Biochemist: The target is 50S ribosomal protein L21 from Candidatus Legionella polyplacis: MNAVILLGGKQYSIKIGDLLIVELLSVKIKKELNIKDVLLIFDNNKCLIGNPFVQNSFVKIKILEHLKHDKITVLKFKRRKHYIKRFGHRQCCTKIQVLDINYNNS

The starting minibinder has 81 residues: GEEFPEEEEEEREREREEREEKENQANILAKAIKKLMEMINELEKEGGGKENRKRIRQYRELIAIVIEIFQELQEELEEES

This is the structural model for those sequences.
């Protein structure tokens, strides 16, 4: 089961159990959140498209850590998109885990 | 029937089911892409200004993600044939 969520102004394609890095969230580490801004849910039989959000749905996530994402790429910063950001800018970000995708078909 | 080919037949049945599921998912995503395009077109006709532009931008980003998923799935189907 897959979903696309809107989180921090960006869209992320996710599956249950995914670990992903998103733009910084001002939320405590280890806290769980229910994200109701679900744009699309699909599986092998159906696709639910939000207008703009899928009603009666949520994605549960857990905040794992906050980190700065460009320290490892100092020697290779020109091949990443942060070259578009004019050098030297560090992007603070948040690592999350997708715990559950839930929706009601009523 | 034959005793020893049953494991191969069960494996072939699983492979057919997995391929059928991927084909169904690809068809669902293709329909979703078309629906998203229709929703964008309808918003453009309304001419609602800045709020409609924001929604159109959001849907255009969403459709790009769905197209990428669809293309990956089609590549998997071609590799498995």
């Amino acid at each position: 089961m897959n979903a696309v969520i809107l989180l921090g102004g960006k869209q992320y394609s996710i599956k249950i159990g995914d670990l992903l890095i998103v733009e910084l969230l001002s939320v405590k580490i280890k806290k769980e959140l229910n994200i109701k801004d679900v744009l699309l849910i699909f599986d092998n039989n159906k696709c639910l498209i939000g207008n703009p959000f899928v009603q009666n749905s949520f994605v549960k996530i857990k905040i794992l850590e906050h980190l700065k994402h460009d320290k490892i790429t100092v020697l290779k910063f020109k091949r990443r998109k942060h070259y578009i950001k004019r050098f030297g800018h560090r992007q603070c970000c948040t690592k999350i885990q997708v715990l559950d995708i839930n929706y009601n078909n009523s | 029937g034959e005793e020893f080919p049953e494991e191969e037949e069960e494996e072939r049945e699983r492979e057919r089911e997995e391929r059928e599921e991927k084909e169904n998912q690809a068809n669902i995503l293709a329909k979703a892409i078309k629906k998203l395009m229709e929703m964008i077109n309808e918003l453009e006709k309304e001419g609602g200004g800045k709020e409609n532009r924001k929604r159109i931008r959001q849907y255009r980003e969403l459709i790009a993600i769905v197209i990428e998923i669809f293309q990956e799935l089609q590549e998997e189907l071609e590799e498995e044939s």

Where do they meet?

Structural biologist: Two binder helices cover target strands bearing Val4, Gln11, Leu39, Leu40, Phe42, Cys47 and Ile49, and reach loops around Asn44 and Asn51. All structures and binding effects here are computed, not measured. Each mutant is compared with the template, the best design so far, which changes only when I say so.

Biochemist: Binder Leu29 rests on target Phe42, and binder Ala32 on target Ile49. Rate p.Leu29Tyr + p.Ala32Met as positive, negative or null for affinity.

Structural biologist: Strongly negative, by prediction. No reliable pose emerges; the larger side chains may crowd the interface.

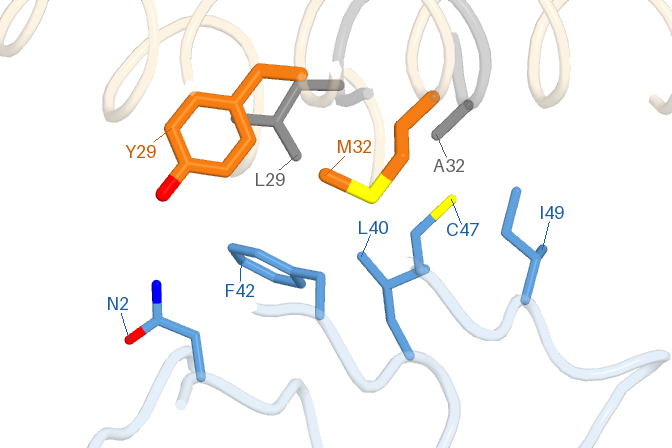
Replacements p.Leu29Tyr + p.Ala32Met, old side chains gray and new orange, with target Phe42, Cys47 and Ile49 in blue. Each close-up shows one of several predicted models, with close polar atoms joined by dashes; a bond that most other predictions lack is treated as absent in the text.

Biochemist: Binder Leu36 touches target Ile49, while binder Leu62 covers target Val4, Leu39 and Leu40, with a backbone hydrogen bond to Gln11. Does p.Leu36Glu + p.Leu62Met weaken binding?

Structural biologist: Yes, predicted binding is far weaker, with no dependable placement. Putting a charge against a hydrophobic surface is one plausible cause.

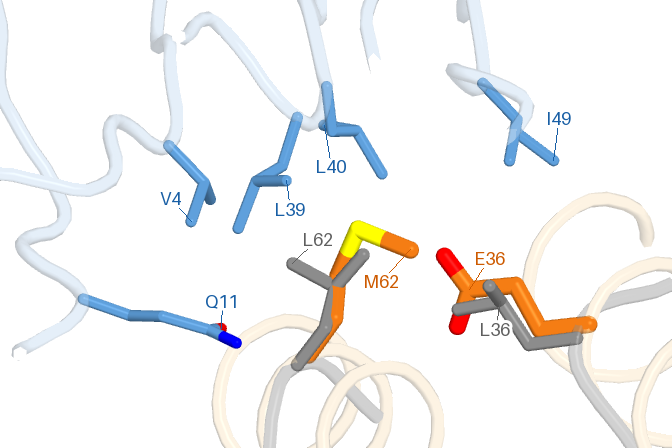
Replacements p.Leu36Glu + p.Leu62Met near target Val4, Leu39, Leu40 and Ile49.

Biochemist: Binder Leu29 and Glu61 meet target Phe42 and Gln11, respectively. Does p.Leu29Gly + p.Glu61Arg raise, lower or preserve binding?

Structural biologist: It lowers predicted binding sharply. Arginine still meets target Gln11, but glycine hardly reaches Phe42, and binder Leu62 loses its backbone hydrogen bond. Glycine probably costs both packing and helix stability.

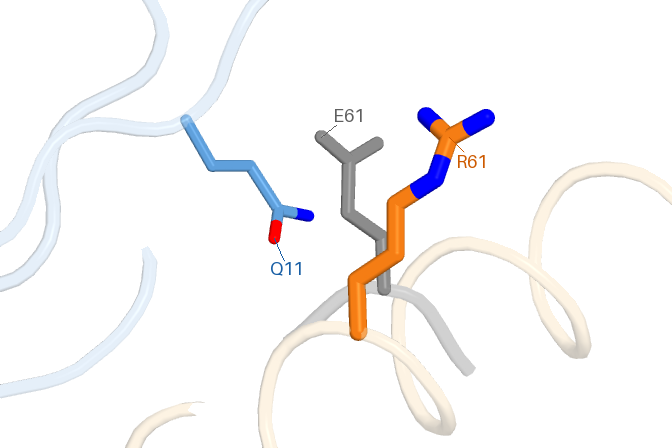
Replacement p.Glu61Arg beside target Gln11.

Biochemist: Binder Leu29 contacts target Phe42, and binder Lys35 target Ile49. Tell me plainly whether p.Leu29Pro + p.Lys35Pro helps or harms.

Structural biologist: It harms predicted binding greatly, leaving the pose uncertain. Proline lacks a backbone amide hydrogen and likely disrupts the first helix.

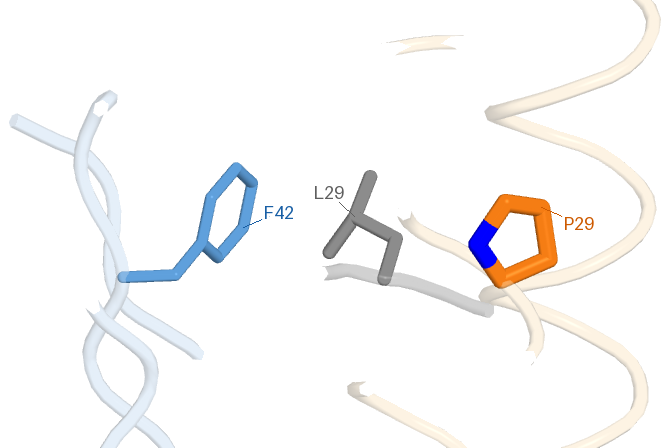
Replacement p.Leu29Pro, overlaid on the template's pose, beside target Phe42.

Biochemist: Binder Glu21 grazes target Asn44, and binder Leu62 sits among target Val4, Leu39 and Leu40. How would you rate p.Glu21Arg + p.Leu62Phe?

Structural biologist: Very negative in the prediction, without a convincing complex. A rigid ring may not fit where leucine does, though neither replacement is isolated.

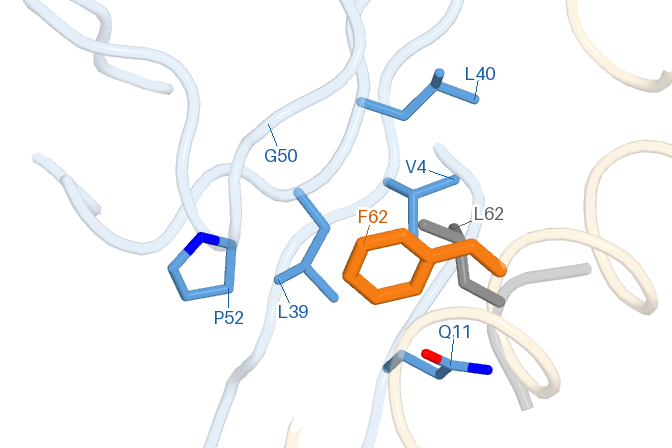
Replacement p.Leu62Phe near target Val4, Leu39 and Leu40.

Biochemist: Binder Gln58 touches target Leu39 and makes a backbone hydrogen bond to Gln11, which binder Glu61 also contacts. Does p.Gln58Asp + p.Glu61Asp make a weaker binder?

Structural biologist: No, predicted binding is about unchanged. The shorter side chains lose packing, apparently dispensable, while the backbone bond survives.

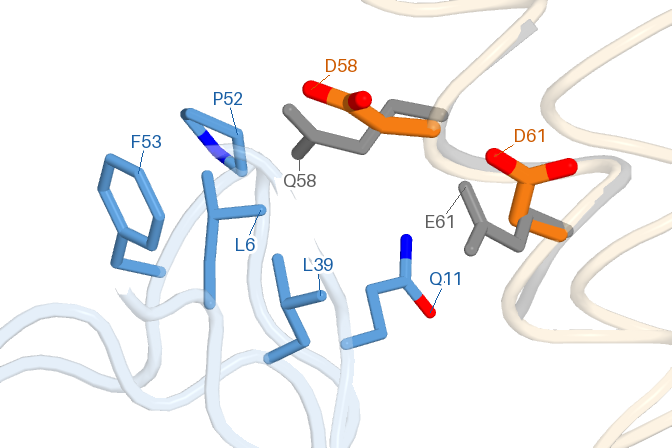
Replacements p.Gln58Asp + p.Glu61Asp near target Gln11 and Leu39.

Biochemist: Binder Ala32 touches target Ile49; binder Lys45 has no lasting contact. Which way does p.Ala32Ile + p.Lys45Arg move binding?

Structural biologist: It raises predicted binding, and this mutant becomes the template. Isoleucine reaches target Leu40, Phe42, Cys47 and Ile49, although binder Gln25 loses its hydrogen bond to target Asn44. Arginine finds no steady partner, so filling that hydrophobic patch is the likelier explanation, though unproven.

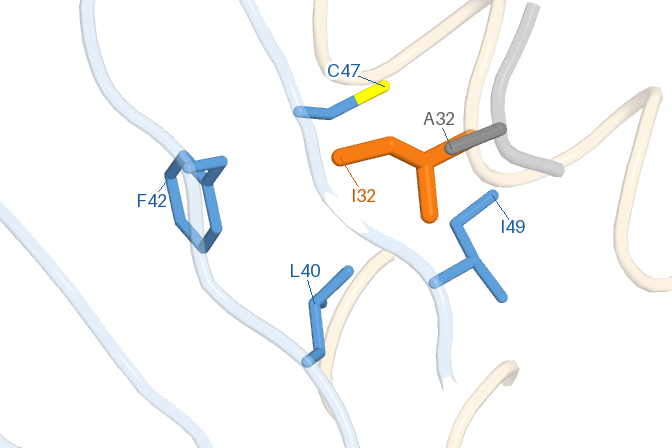
Replacement p.Ala32Ile with target Leu40, Phe42, Cys47 and Ile49.

Biochemist: Binder Ile28 lies against target Asn45 and Lys46, and binder Arg55 hydrogen-bonds to target Asn51. Does p.Ile28Gln + p.Arg55Thr help or harm?

Structural biologist: It harms modelled binding. Glutamine bonds to the backbone of target Asn44, but threonine merely brushes Pro52. The new bond apparently cannot repay the lost packing and Asn51 bond.

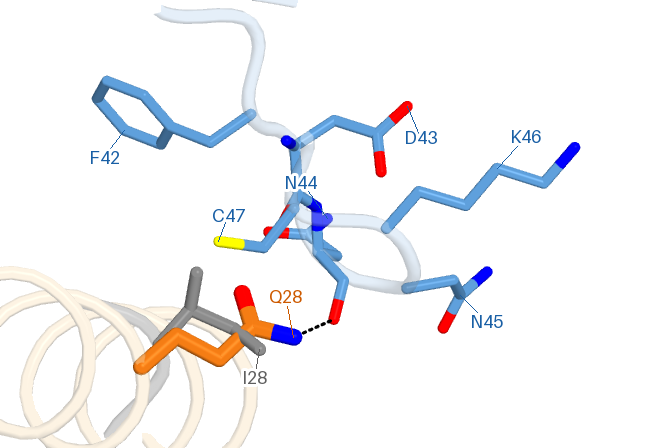
Replacement p.Ile28Gln beside target Asn44, Asn45 and Lys46.

Biochemist: Binder Asn24 meets target Asn44, and binder Ile32 fills the hydrophobic patch. Is p.Asn24Glu + p.Ile32Glu positive, negative or null?

Structural biologist: Negative, as computed. Binder Glu24 only grazes target Asn45; binder Glu32 keeps target Cys47 and Ile49 but loses Leu40 and Phe42. A carboxylate probably suits this oily surface poorly.

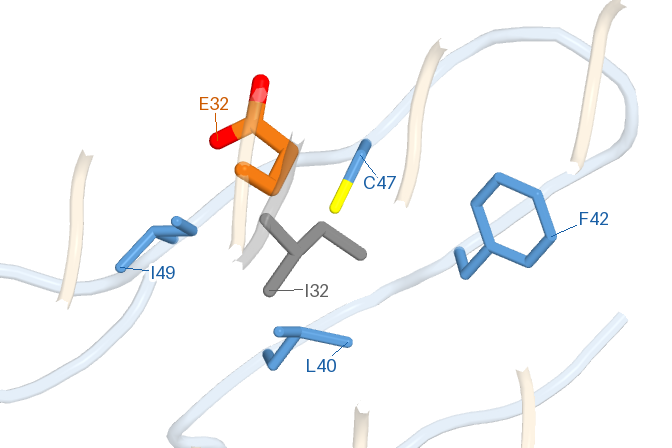
Replacement p.Ile32Glu with target Leu40, Phe42, Cys47 and Ile49.

Biochemist: Binder Lys35 leans on target Ile49, and binder Gln58 has its backbone bond to target Gln11. Is binding weaker with p.Lys35Pro + p.Gln58Glu?

Structural biologist: Yes, much weaker by prediction, with no trustworthy pose. I suspect the mid-helix proline, since position 58 has already tolerated an acid.

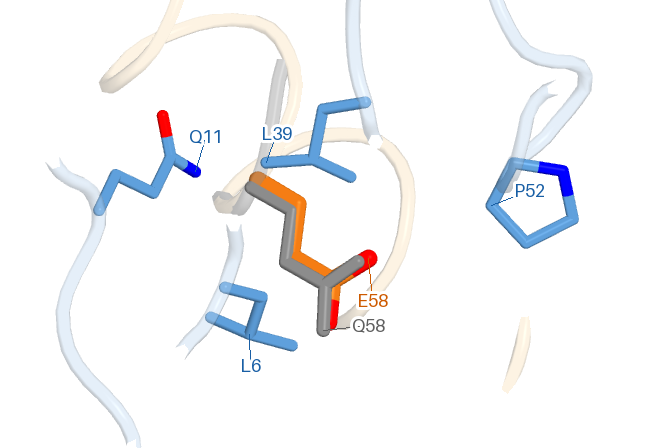
Replacement p.Gln58Glu near target Gln11 and Leu39.

Biochemist: Binder Gln25 contacts target Phe42, and binder Arg55 bonds to target Asn51. Does p.Gln25Asn + p.Arg55His raise, lower or preserve binding?

Structural biologist: It lowers expected binding. Asparagine shifts to target Asn44 and histidine to Pro52, while binder Tyr59 loses a hydrogen bond to target Gly50. Both replacements seem too short for the former partners.

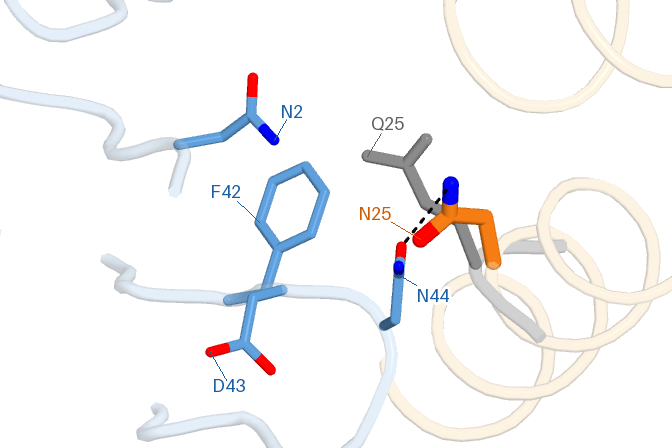
Replacement p.Gln25Asn near target Phe42 and Asn44.

Biochemist: Binder Gln58 bonds to target Gln11, and binder Tyr59 to target Asn51 and the Gly50 backbone. Is p.Gln58Glu + p.Tyr59His helpful or harmful?

Structural biologist: Harmful, the prediction says. Glutamate retains the backbone bond, but histidine makes no stable contact, suggesting a looser hold on that loop.

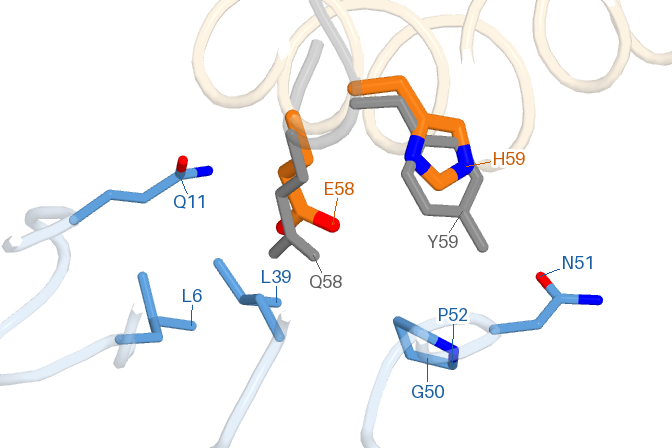
Replacements p.Gln58Glu + p.Tyr59His with target Gln11, Gly50 and Asn51.

Biochemist: Binder Gln25 rests on target Phe42; binder Ile69 skims target Ser13 and Phe42. Rate p.Gln25Asn + p.Ile69Gly.

Structural biologist: Strongly negative for predicted affinity. Asparagine scarcely reaches target Asn44, glycine has no steady partner, and binder Ile28 shifts its contacts. Lost packing and a floppier second helix could both contribute.

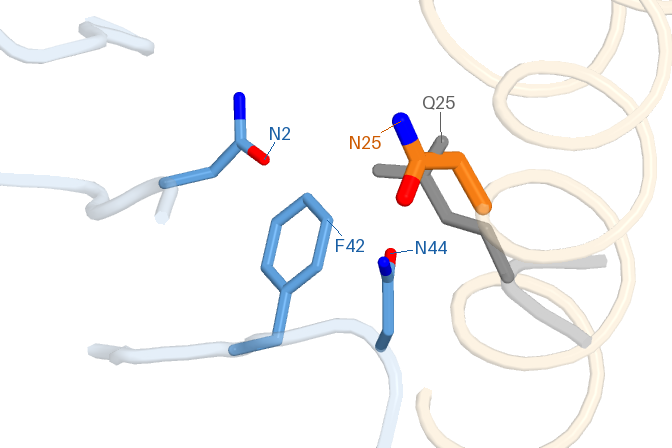
Replacement p.Gln25Asn with target Asn2, Phe42 and Asn44.

Biochemist: Binder Ile32 occupies the hydrophobic patch, and binder Gln58 bonds to target Gln11. Does p.Ile32Trp + p.Gln58Met weaken binding?

Structural biologist: Yes, greatly, in the prediction, and the pose is unresolved. Tryptophan is probably too bulky for the space isoleucine fills.

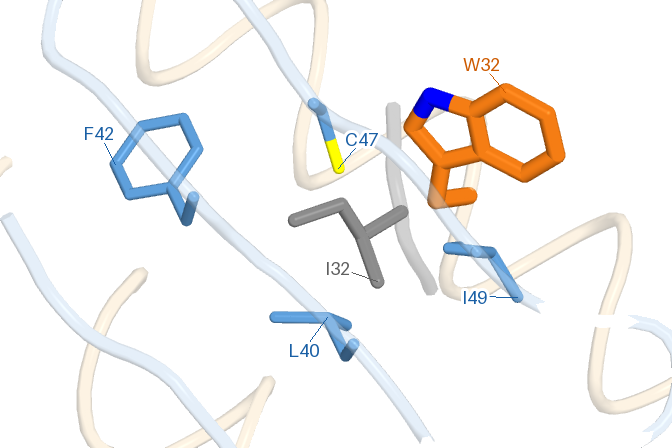
Replacement p.Ile32Trp with target Leu40, Phe42, Cys47 and Ile49.

Biochemist: Binder Met39 touches target Ile49 and Asn51; binder Tyr59 bonds to target Gly50 and Asn51. What does p.Met39Phe + p.Tyr59Phe do to binding?

Structural biologist: It roughly preserves predicted binding. Both rings lie against target Asn51, so packing may compensate for the tyrosine's lost hydrogen bonds.

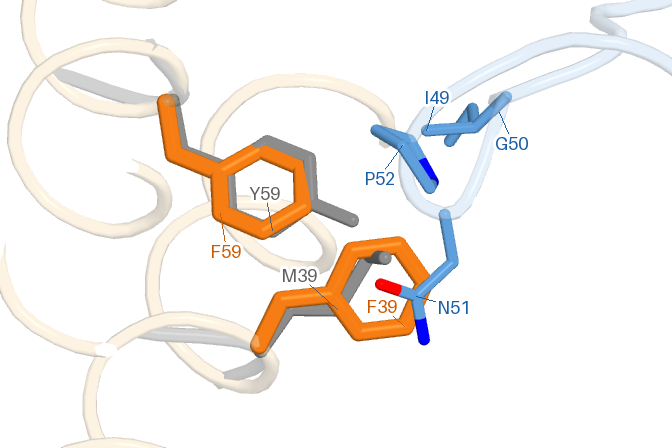
Replacements p.Met39Phe + p.Tyr59Phe near target Ile49, Gly50 and Asn51.

Biochemist: Binder Lys35 meets target Ile49, and binder Glu61 now only brushes target Gln11. Does p.Lys35Gln + p.Glu61Asp help or harm?

Structural biologist: Neither, really, as modelled. Both contacts persist, suggesting that position 35 needs no positive charge.

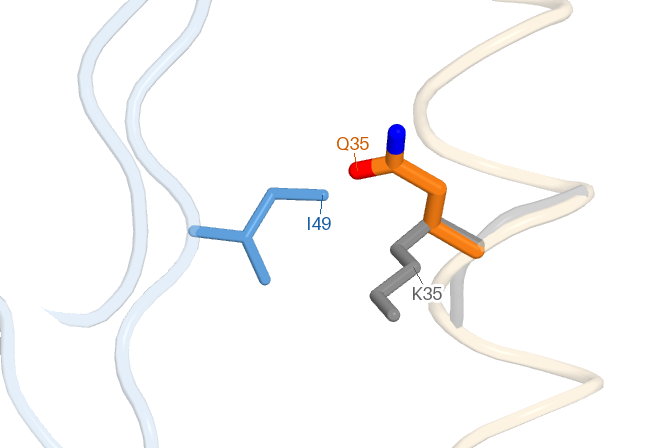
Replacement p.Lys35Gln beside target Ile49.

Biochemist: Binder Gln25 touches target Phe42, and binder Gln58 bonds to target Gln11. How does p.Gln25Met + p.Gln58Ile rate?

Structural biologist: Positive for predicted affinity, making this the template. Methionine spans target Phe42, Asp43 and Asn44; isoleucine keeps the backbone bond and adds target Leu39. Nonpolar packing from either or both plausibly outweighs losses elsewhere, including binder Tyr59's bond to target Gly50.

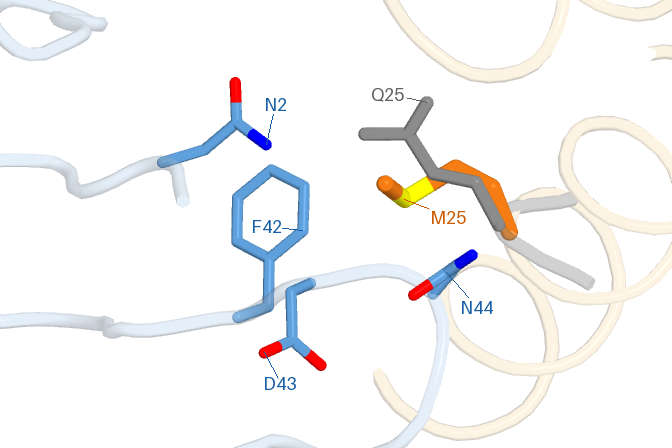
Replacement p.Gln25Met with target Phe42, Asp43 and Asn44.

Biochemist: Binder Asn24 contacts target Asn44, while binder Lys50 has no regular partner. Is p.Asn24Gly + p.Lys50Arg a weaker binder?

Structural biologist: No, computed binding is much the same. Glycine just grazes target Asn44 and arginine remains unengaged, so both positions seem peripheral.

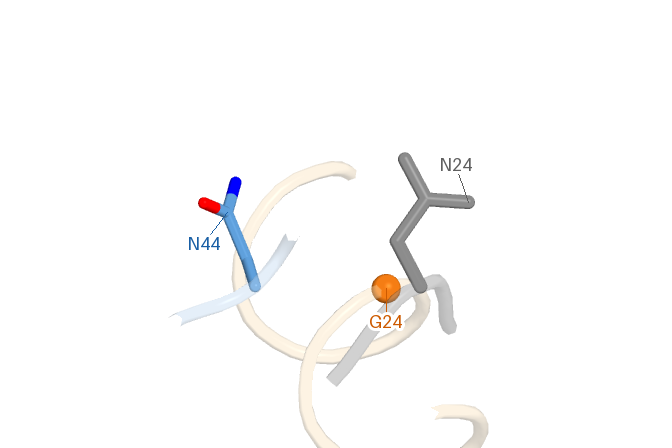
Replacement p.Asn24Gly beside target Asn44.

Biochemist: Which design is best overall?

Structural biologist: The one carrying p.Gln25Met + p.Ala32Ile + p.Lys45Arg + p.Gln58Ile, with a confidently modelled interface and better predicted binding than the start: GEEFPEEEEEEREREREEREEKENMANILAKIIKKLMEMINELEREGGGKENRKRIRIYRELIAIVIEIFQELQEELEEES

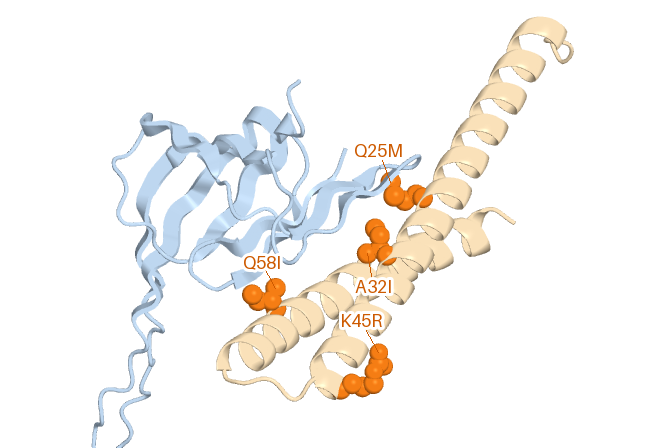
The final complex, target pale blue and binder pale orange, with side chains that differ from the start as orange spheres.

Biochemist: What does this target want from a binder?

Structural biologist: The predictions favor medium-sized nonpolar side chains over its strands. Binder Ile32 covers target Leu40, Phe42, Cys47 and Ile49, with binder Met25 and Leu29 also against that phenylalanine. On the second helix, Ile58, Leu62 and Ile65 together cover target Val4, Gln11, Leu39 and Leu40, with backbone hydrogen bonds to Gln11.

At the target's Asn51 loop, they favor a long hydrogen-bond donor, binder Arg55, and a six-membered aromatic ring at 59. Binder positions 24 and 61 look more forgiving.

Because the replacements come in pairs, individual blame is inferred. Still, the predictions argue against helical prolines, glycine at binder positions 29 or 69, acids at 32 or 36, bulky aromatics at 29, 32 or 62, and shorter side chains at 25 or 55.